Notebook: a nanobody against a DUF1579 domain-containing protein from Streptomyces

A tryptophan on a strand of the target, with more aromatic side chains close by, is the most distinctive feature of this site. The target is a DUF1579 domain-containing protein from an unclassified Streptomyces, and the binder is a nanobody. Everything below, structures and outcomes alike, was computed; nothing was measured.

Target sequence: MNDFDFFLGDWDVANRWLADFLDPDSGWEEFPGTSRATRHFGGAASVDEIEFPTKGSGGMTLRLYDPQLEQWTLNWASRRTGTLFAPVAGRFEAGTGRGVFEGEDTYGGKAVLVRFVWSRTDTGSPRWEQFFSADEGASWVHNWTMDFTRRAAAE
Starting nanobody sequence: QVQLQESGGGLVQPGGSLRLSCAASGSISSGYTAGWYRQVPGKERELVATILSDGLTNFADSARGRFTISRGNAKNTVYLQMNNLKPEDTAVYYCWSRLFGSGREETWGQGTQVTVSS

Backbone model:
Amino acid sequence: MNDFDFFLGDWDVANRWLADFLDPDSGWEEFPGTSRATRHFGGAASVDEIEFPTKGSGGMTLRLYDPQLEQWTLNWASRRTGTLFAPVAGRFEAGTGRGVFEGEDTYGGKAVLVRFVWSRTDTGSPRWEQFFSADEGASWVHNWTMDFTRRAAAE
Amino acid sequence: QVQLQESGGGLVQPGGSLRLSCAASGSISSGYTAGWYRQVPGKERELVATILSDGLTNFADSARGRFTISRGNAKNTVYLQMNNLKPEDTAVYYCWSRLFGSGREETWGQGTQVTVSS
């Protein structure tokens, strides 16, 4: 299994997100991040530790492949809370450099559907995006983007 | 865990002003998005205002031009200044914070009543 091998290593992360995750006109904030991703279980697991220094926080994502369902779960663990959050589940589409992962959450006291999209995974400059739906999938608000630039290996 | 505590609610005449305060326990002051929601009985909570860690603010249409949101110097306090209050602003006001995009990283205060009545 090599679906997340594109992400292996160290990254600078350019973040932007909406002030209100349900209002596309609420204005975007930009902030930096760093990520270190590792491969485990012969590629059936991927882990990264991500830091947002201007936010004073970070977390880890544990990605696990289920061979029976032929899908990944992406499981966020927050350093601030010390808890593992409900996963999103999905897969990469072969030959596209794109994967879609969906789940459920709450935001502002409302139930939302969550979609993560990994894209450009075949370019060396992958992108991650988050979308919320507060109307059971009828419309989606793009509310967070991470653009990854690979850091040069230290000699 | 972070706890949020609101203060500053009360009864005010139409056209008056109130300043709500939200104090956070723990170390979340530098990285969090904070804000205020309000709720009228029988209705869903609605967003009033947000402030990002970089100071960018956003307001609901009903609040824009009348309300201001700011952070205190201690980084663990958020203020909502409400001017030119109307009877329609009567609600329970909740302090809210979000660290990341997950709802489980949201924290809510217990609420403070604001009543605008002559």

Residues are numbered sequentially along each chain, not by an antibody scheme. The tryptophan is target W17. In the starting model, binder F100, in CDR3, lay against it and against target F52, S57, W76 and W144. Around this greasy patch the target is charged: D20, D23, D25, E29 and E30 are acidic, while K55 and R80 are basic. Binder CDR2 lay near E29 and K55, and the rest of CDR3 ran past R80, F85 and Y107. Each mutant below was compared with the working design, the best found up to that point.

The first mutant carried G101D, in CDR3 next to F100. What G101D produces, where the target is concerned, is tighter predicted binding, by a clear margin. G101 had made only glancing contact with target F21, Q130, F132 and W144; D101 rested on W76 and W144. The binder also shifted, gaining a bond from S30 to the backbone of K55 and losing one from S53 to E29. An acidic side chain may suit the neighborhood of basic R80, though no direct bond to it appeared here. G101D was carried forward.

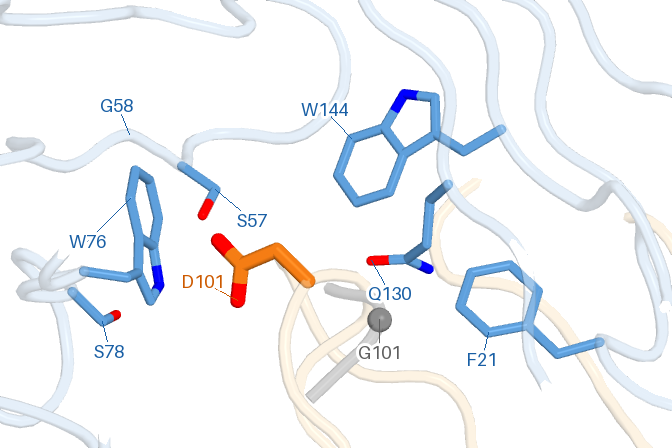
Close-up of G101D, with the old side chain in gray, the new one in orange and target residues including F21, W76, S78 and W144 in blue. In every panel, a dashed line is a polar contact in that particular model; some don't hold up in repeat predictions, and the text doesn't count them.

The next mutant joined L52I in CDR2 to D101H in CDR3. In our computational screen, L52I with D101H was predicted to weaken binding severely, and the working design stood. L52 had lain on target W17 and E29, and D101 on W76 and W144. The model gave no dependable placement for this mutant, so its new contacts can't be read. Histidine gives up the aspartate's negative charge, which may have hurt, but the two edits can't be separated.

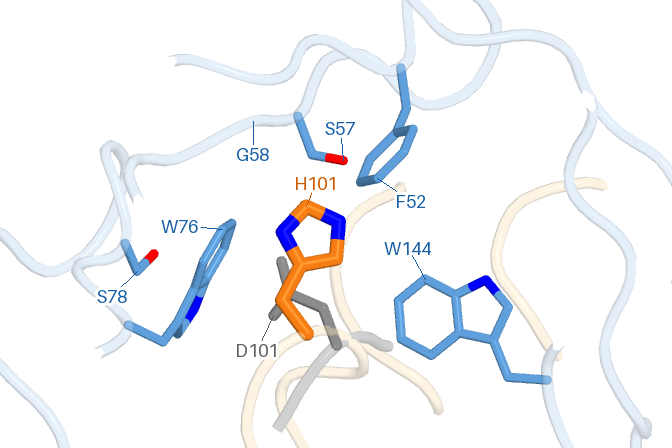
Close-up of D101H beside target F52, S57, W76, S78 and W144.

Three edits came together next: G31T in CDR1, with F100W and S102Y in CDR3. Annotation // G31T, F100W, S102Y // probably a much worse binder, by prediction. They were dropped. In the working design, G31 shared a backbone-to-backbone bond with K55, F100 filled the aromatic patch and its backbone bonded to W17, and S102 touched F85. All three edits add bulk, which may not fit at a close interface. The mutant's position on the target was too uncertain to show which one mattered.

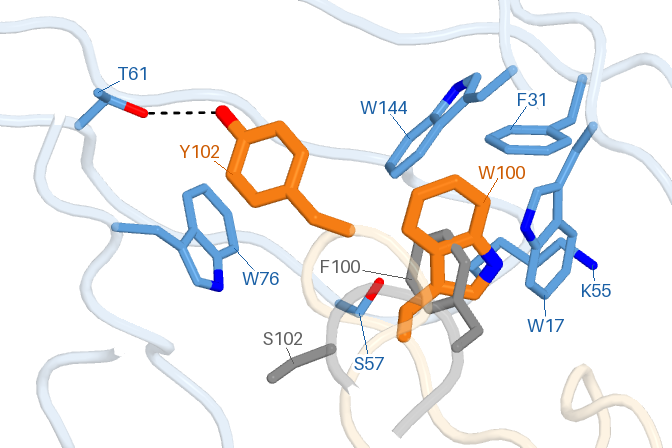
Close-up of F100W and S102Y beside target W17, F31, K55, S57, W76 and W144.

E105D was tried alone, near the end of CDR3. As for E105D, the binder ends up binding worse in the prediction, a plain loss, and E105 was kept. The glutamate had lain on target T81 and F85; the aspartate, shorter by one carbon, kept T81 only. That lost reach is the likeliest reason. A backbone bond from R104 to D105 also went, while L47 gained contact with D20.

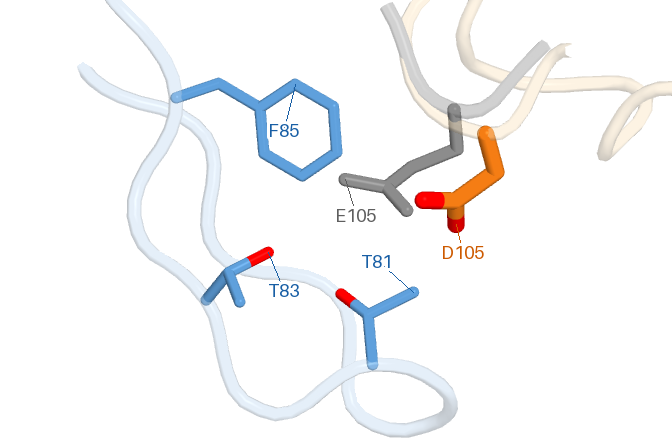
Close-up of E105D beside target T81, T83 and F85.

G31N returned to the CDR1 glycine, this time as a single edit. What G31N produces, where the target is concerned, is much weaker predicted binding, so glycine stayed. G31 had met K55 backbone to backbone. No trustworthy arrangement came out for N31, so the fate of that bond is unknown. Glycine has no side chain and can take backbone shapes that other residues can't, which may be what this spot relies on.

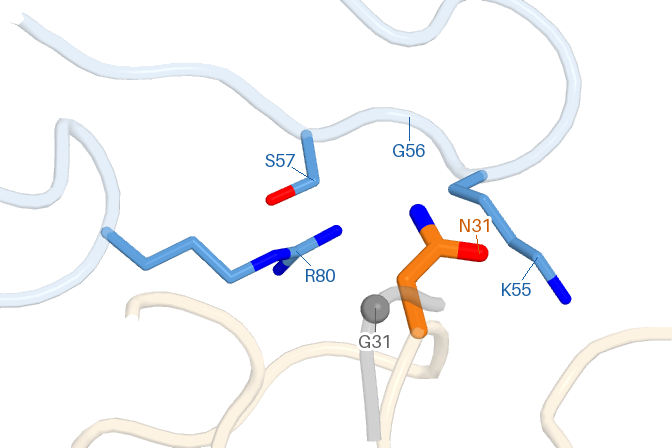
Close-up of G31N, the variant laid onto the earlier design's pose, beside target K55, G56, S57 and R80.

E106W came next, in CDR3 beside target Y107. In our computational screen, E106W was predicted to leave binding about unchanged, and it was not carried forward. E106 had touched Y107 and G108 and bonded to the backbones of G108 and G109. W106 gave up those bonds but covered D20, Y107 and G108. The binder shifted too: T33 now bonded to E29 and Y37 to D20, while CDR1 lost backbone bonds to K55 and R80. Added aromatic contact may have roughly paid for the lost bonds.

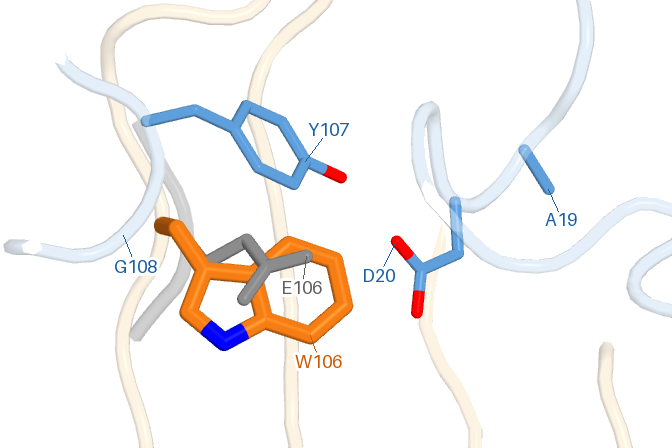
Close-up of E106W, the old binder laid onto the new pose, beside target A19, D20, Y107 and G108.

Another triple followed: L52Y and N58I in CDR2, with R98V in CDR3. Annotation // L52Y, N58I, R98V // probably a much worse binder, as modelled. None was kept. L52 had covered W17 and E29, N58 had skimmed D20 and S26, and R98 had lain on F21 and Y107. Valine is shorter than arginine and uncharged, so it probably gave up some of that cover. With no reliable picture of the mutant, the blame can't be divided.

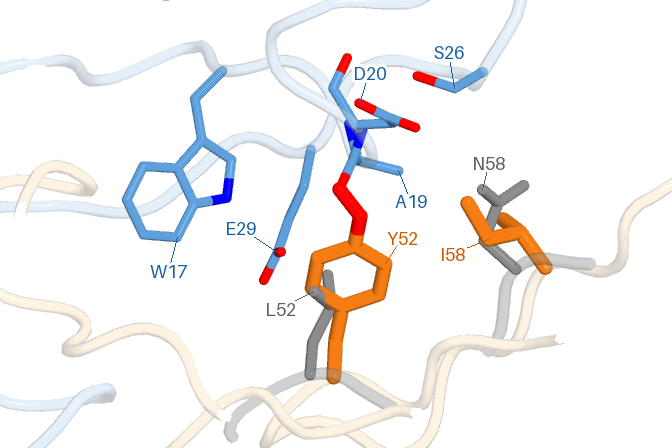
Close-up of L52Y and N58I beside target W17, A19, D20, S26 and E29.

R98M then tested the arginine position by itself. As for R98M, the binder ends up with worse predicted binding, a plain step down, and R98 stayed. The methionine held on to F21 and Y107 and even added W17, so contact with the aromatics was not what was lost. The missing positive charge, on a target with many acids nearby, is a possible cause. CDR1 also rearranged, losing backbone bonds to K55 and R80.

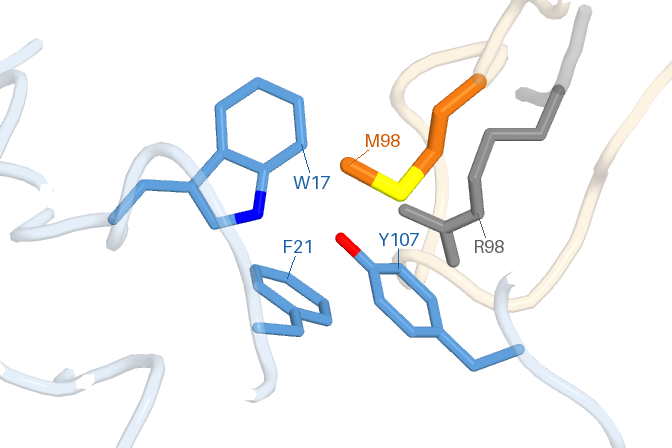
Close-up of R98M beside target W17, F21 and Y107.

Next came N58A in CDR2 together with F100H in CDR3. What N58A with F100H produces, where the target is concerned, is weaker predicted binding, and neither edit was kept. A58 still touched S26. H100 kept W17, F31 and K55 but lost F52, S57 and W144, along with the backbone bond to W17. Histidine is more polar than phenylalanine and so a poorer match for an aromatic patch, which probably contributed, though N58A was not tested alone.

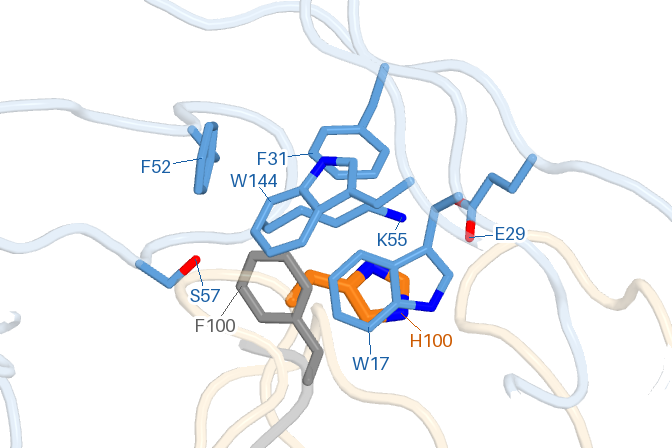
Close-up of F100H beside target W17, F31, F52, K55, S57 and W144.

N58E put a negative charge at the same CDR2 position. In our computational screen, N58E was predicted to weaken binding severely, and N58 remained. The asparagine had only grazed D20 and S26. The mutant could not be placed with confidence, but D20, D23 and D25 are all close, and repulsion between like charges is a reasonable explanation.

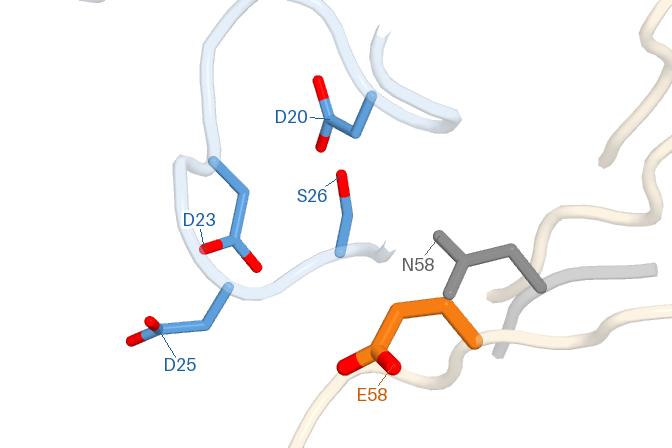
Close-up of N58E beside target D20, D23, D25 and S26.

G103Q changed a CDR3 glycine whose backbone bonded to target D105. Annotation // G103Q // probably a neutral change, by prediction. It was set aside. Q103 lost that bond but lay on F85 and D105, and R98 gained a salt bridge with D105. Against this, G31 lost its backbone bond to K55 and F100 its backbone bond to W17. The gains and losses may simply have balanced.

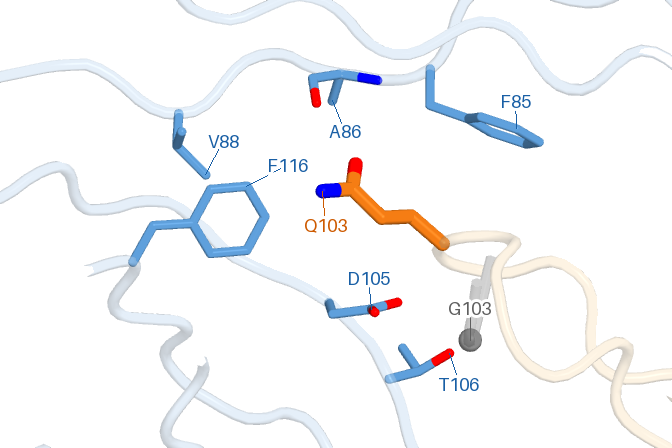
Close-up of G103Q beside target F85, A86, D105 and T106.

T33I in CDR1 was combined with L52I and D54F in CDR2. As for T33I, L52I and D54F, the binder ends up binding far worse in the prediction, and all three were rejected. T33 had brushed W17, L52 had covered W17 and E29, and D54 had sat against E29 despite their shared negative charge. Removing that clash did not rescue the mutant. Its modelled position was not reliable, and the contacts don't show which edit did the harm.

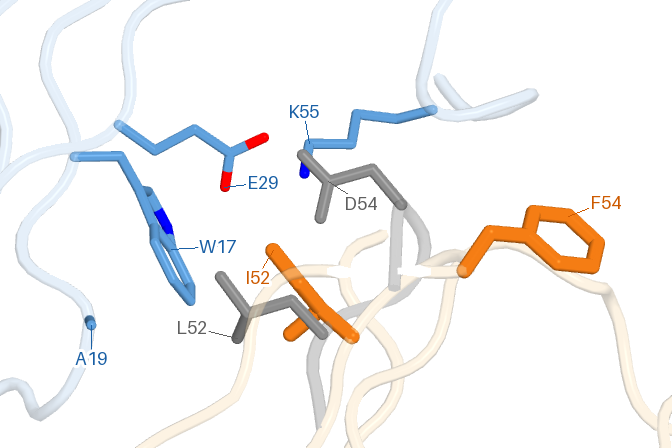
Close-up of L52I and D54F, the variant laid onto the earlier design's pose, beside target W17, A19, E29 and K55.

L99Y and R104S, both in CDR3, were made together. What L99Y with R104S produces, where the target is concerned, is tighter predicted binding, a clear gain. Y99 kept L99's contact with R80 and added S57. S104 kept F85 and a backbone bond to D105, but lost the arginine's salt bridge with D105 and its bonds to the backbones of A86 and E104. The larger tyrosine may have made up for those losses; the pair can't be split. Both edits were carried forward.

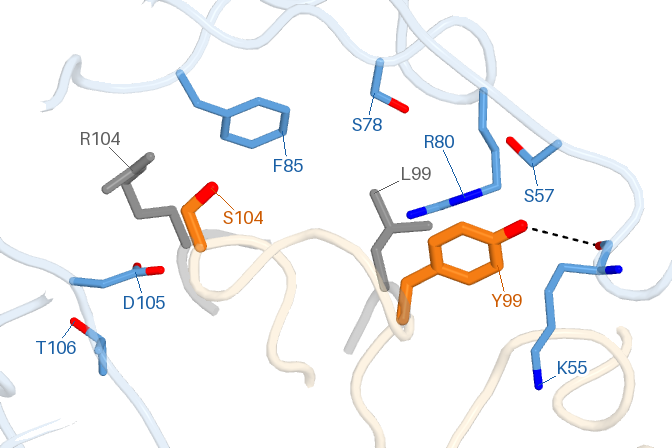
Close-up of R104S and L99Y beside target S57, R80, F85, D105 and T106.

N58S revisited CDR2. In our computational screen, N58S was predicted to leave binding about the same, so N58 was retained. Asparagine had grazed D20 and S26; serine grazed A19 and S26. Both are small, uncharged and polar, which fits the small effect. Elsewhere, E44 gained a salt bridge with K110 and Y32 lost its bond to R80.

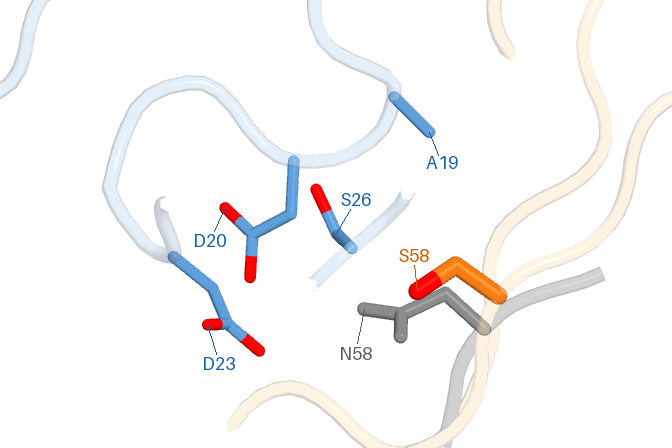
Close-up of N58S beside target A19, D20, D23 and S26.

E106L returned to the residue facing Y107. Annotation // E106L // probably a better binder, by a clear predicted margin. The glutamate had touched T106, Y107 and G108 and bonded to the backbones of G108 and G109. L106 lost those bonds but stayed on Y107 and G108, and after a shift of the binder T33 reached W17 and A19 while Y37 bonded to D20. An uncharged, nonpolar side chain suits the tyrosine ring, though E106W had brought no gain in an earlier background, so size or context may count too. E106L joined the working design.

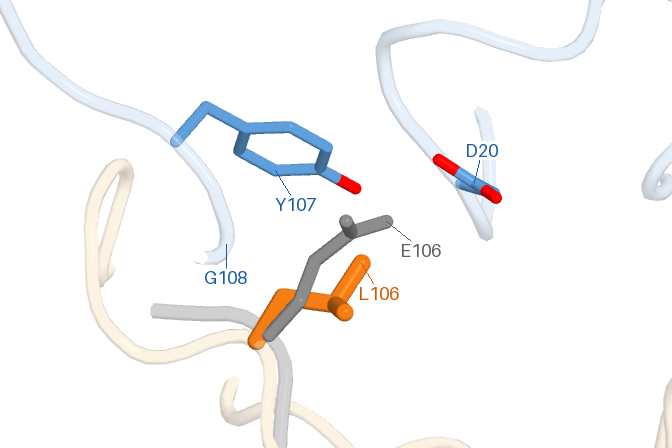
Close-up of E106L, the old binder laid onto the new pose, beside target D20, Y107 and G108.

T33A and A34M in CDR1 were then combined with E105D in CDR3. As for T33A, A34M and E105D, the binder ends up with better predicted binding, a clear step up, and all three were carried forward. A33 kept W17 but lost A19, and residue 34 had no steady target contact before or after. E105 had formed a salt bridge with R80; D105 instead touched Y107 and bonded to the backbone of G108, while S104 took up a bond to R80. E105D alone had been worse in an earlier background, so its value seems to depend on its surroundings. No single edit can take the credit.

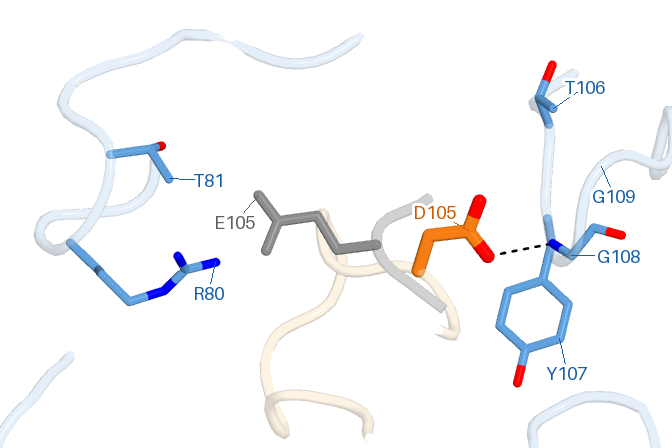
Close-up of E105D beside target R80, T106, Y107, G108 and G109.

That last working design was the best overall, predicted to bind far better than the starting nanobody. It carries T33A, A34M, L99Y, G101D, R104S, E105D and E106L.

Final nanobody sequence: QVQLQESGGGLVQPGGSLRLSCAASGSISSGYAMGWYRQVPGKERELVATILSDGLTNFADSARGRFTISRGNAKNTVYLQMNNLKPEDTAVYYCWSRYFDSGSDLTWGQGTQVTVSS

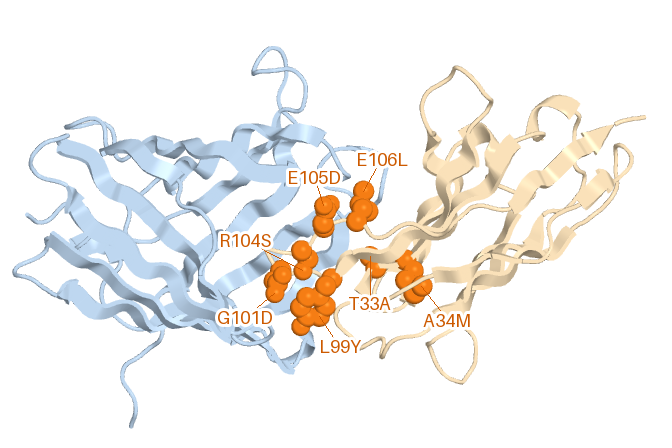
The whole final complex, target in pale blue and binder in pale orange, with side chains that differ from the start as orange spheres.

Taken together, the predictions favor a binder that fills the aromatic patch and respects the charges around it. At binder position 100 they favor phenylalanine, which in the final model covers W17, F31, F52 and K55; tryptophan and histidine both came out worse, though always alongside other edits. At 98 they favor arginine, which touches W17, F21 and Y107 and bonds to the backbones of L18 and A19; methionine alone was worse. At 101 they favor aspartate, which ends with a bond to S78 and a salt bridge with R80. At 106, facing Y107, leucine did better than glutamate, while tryptophan only matched it.

Position 99 seems to suit a tyrosine against R80 and position 104 a serine, but these were tested only as a pair. Aspartate at 105 helped only in the later background.

In CDR1, glycine at 31 looks important, since asparagine alone was predicted to be very damaging. In CDR2, leucine at 52 is the safer choice: isoleucine and tyrosine appeared only in failing combinations. Position 58, beside D20, D23 and D25, favors a small, uncharged polar residue, with asparagine and serine about equal. The clearest thing to avoid there is a negative charge.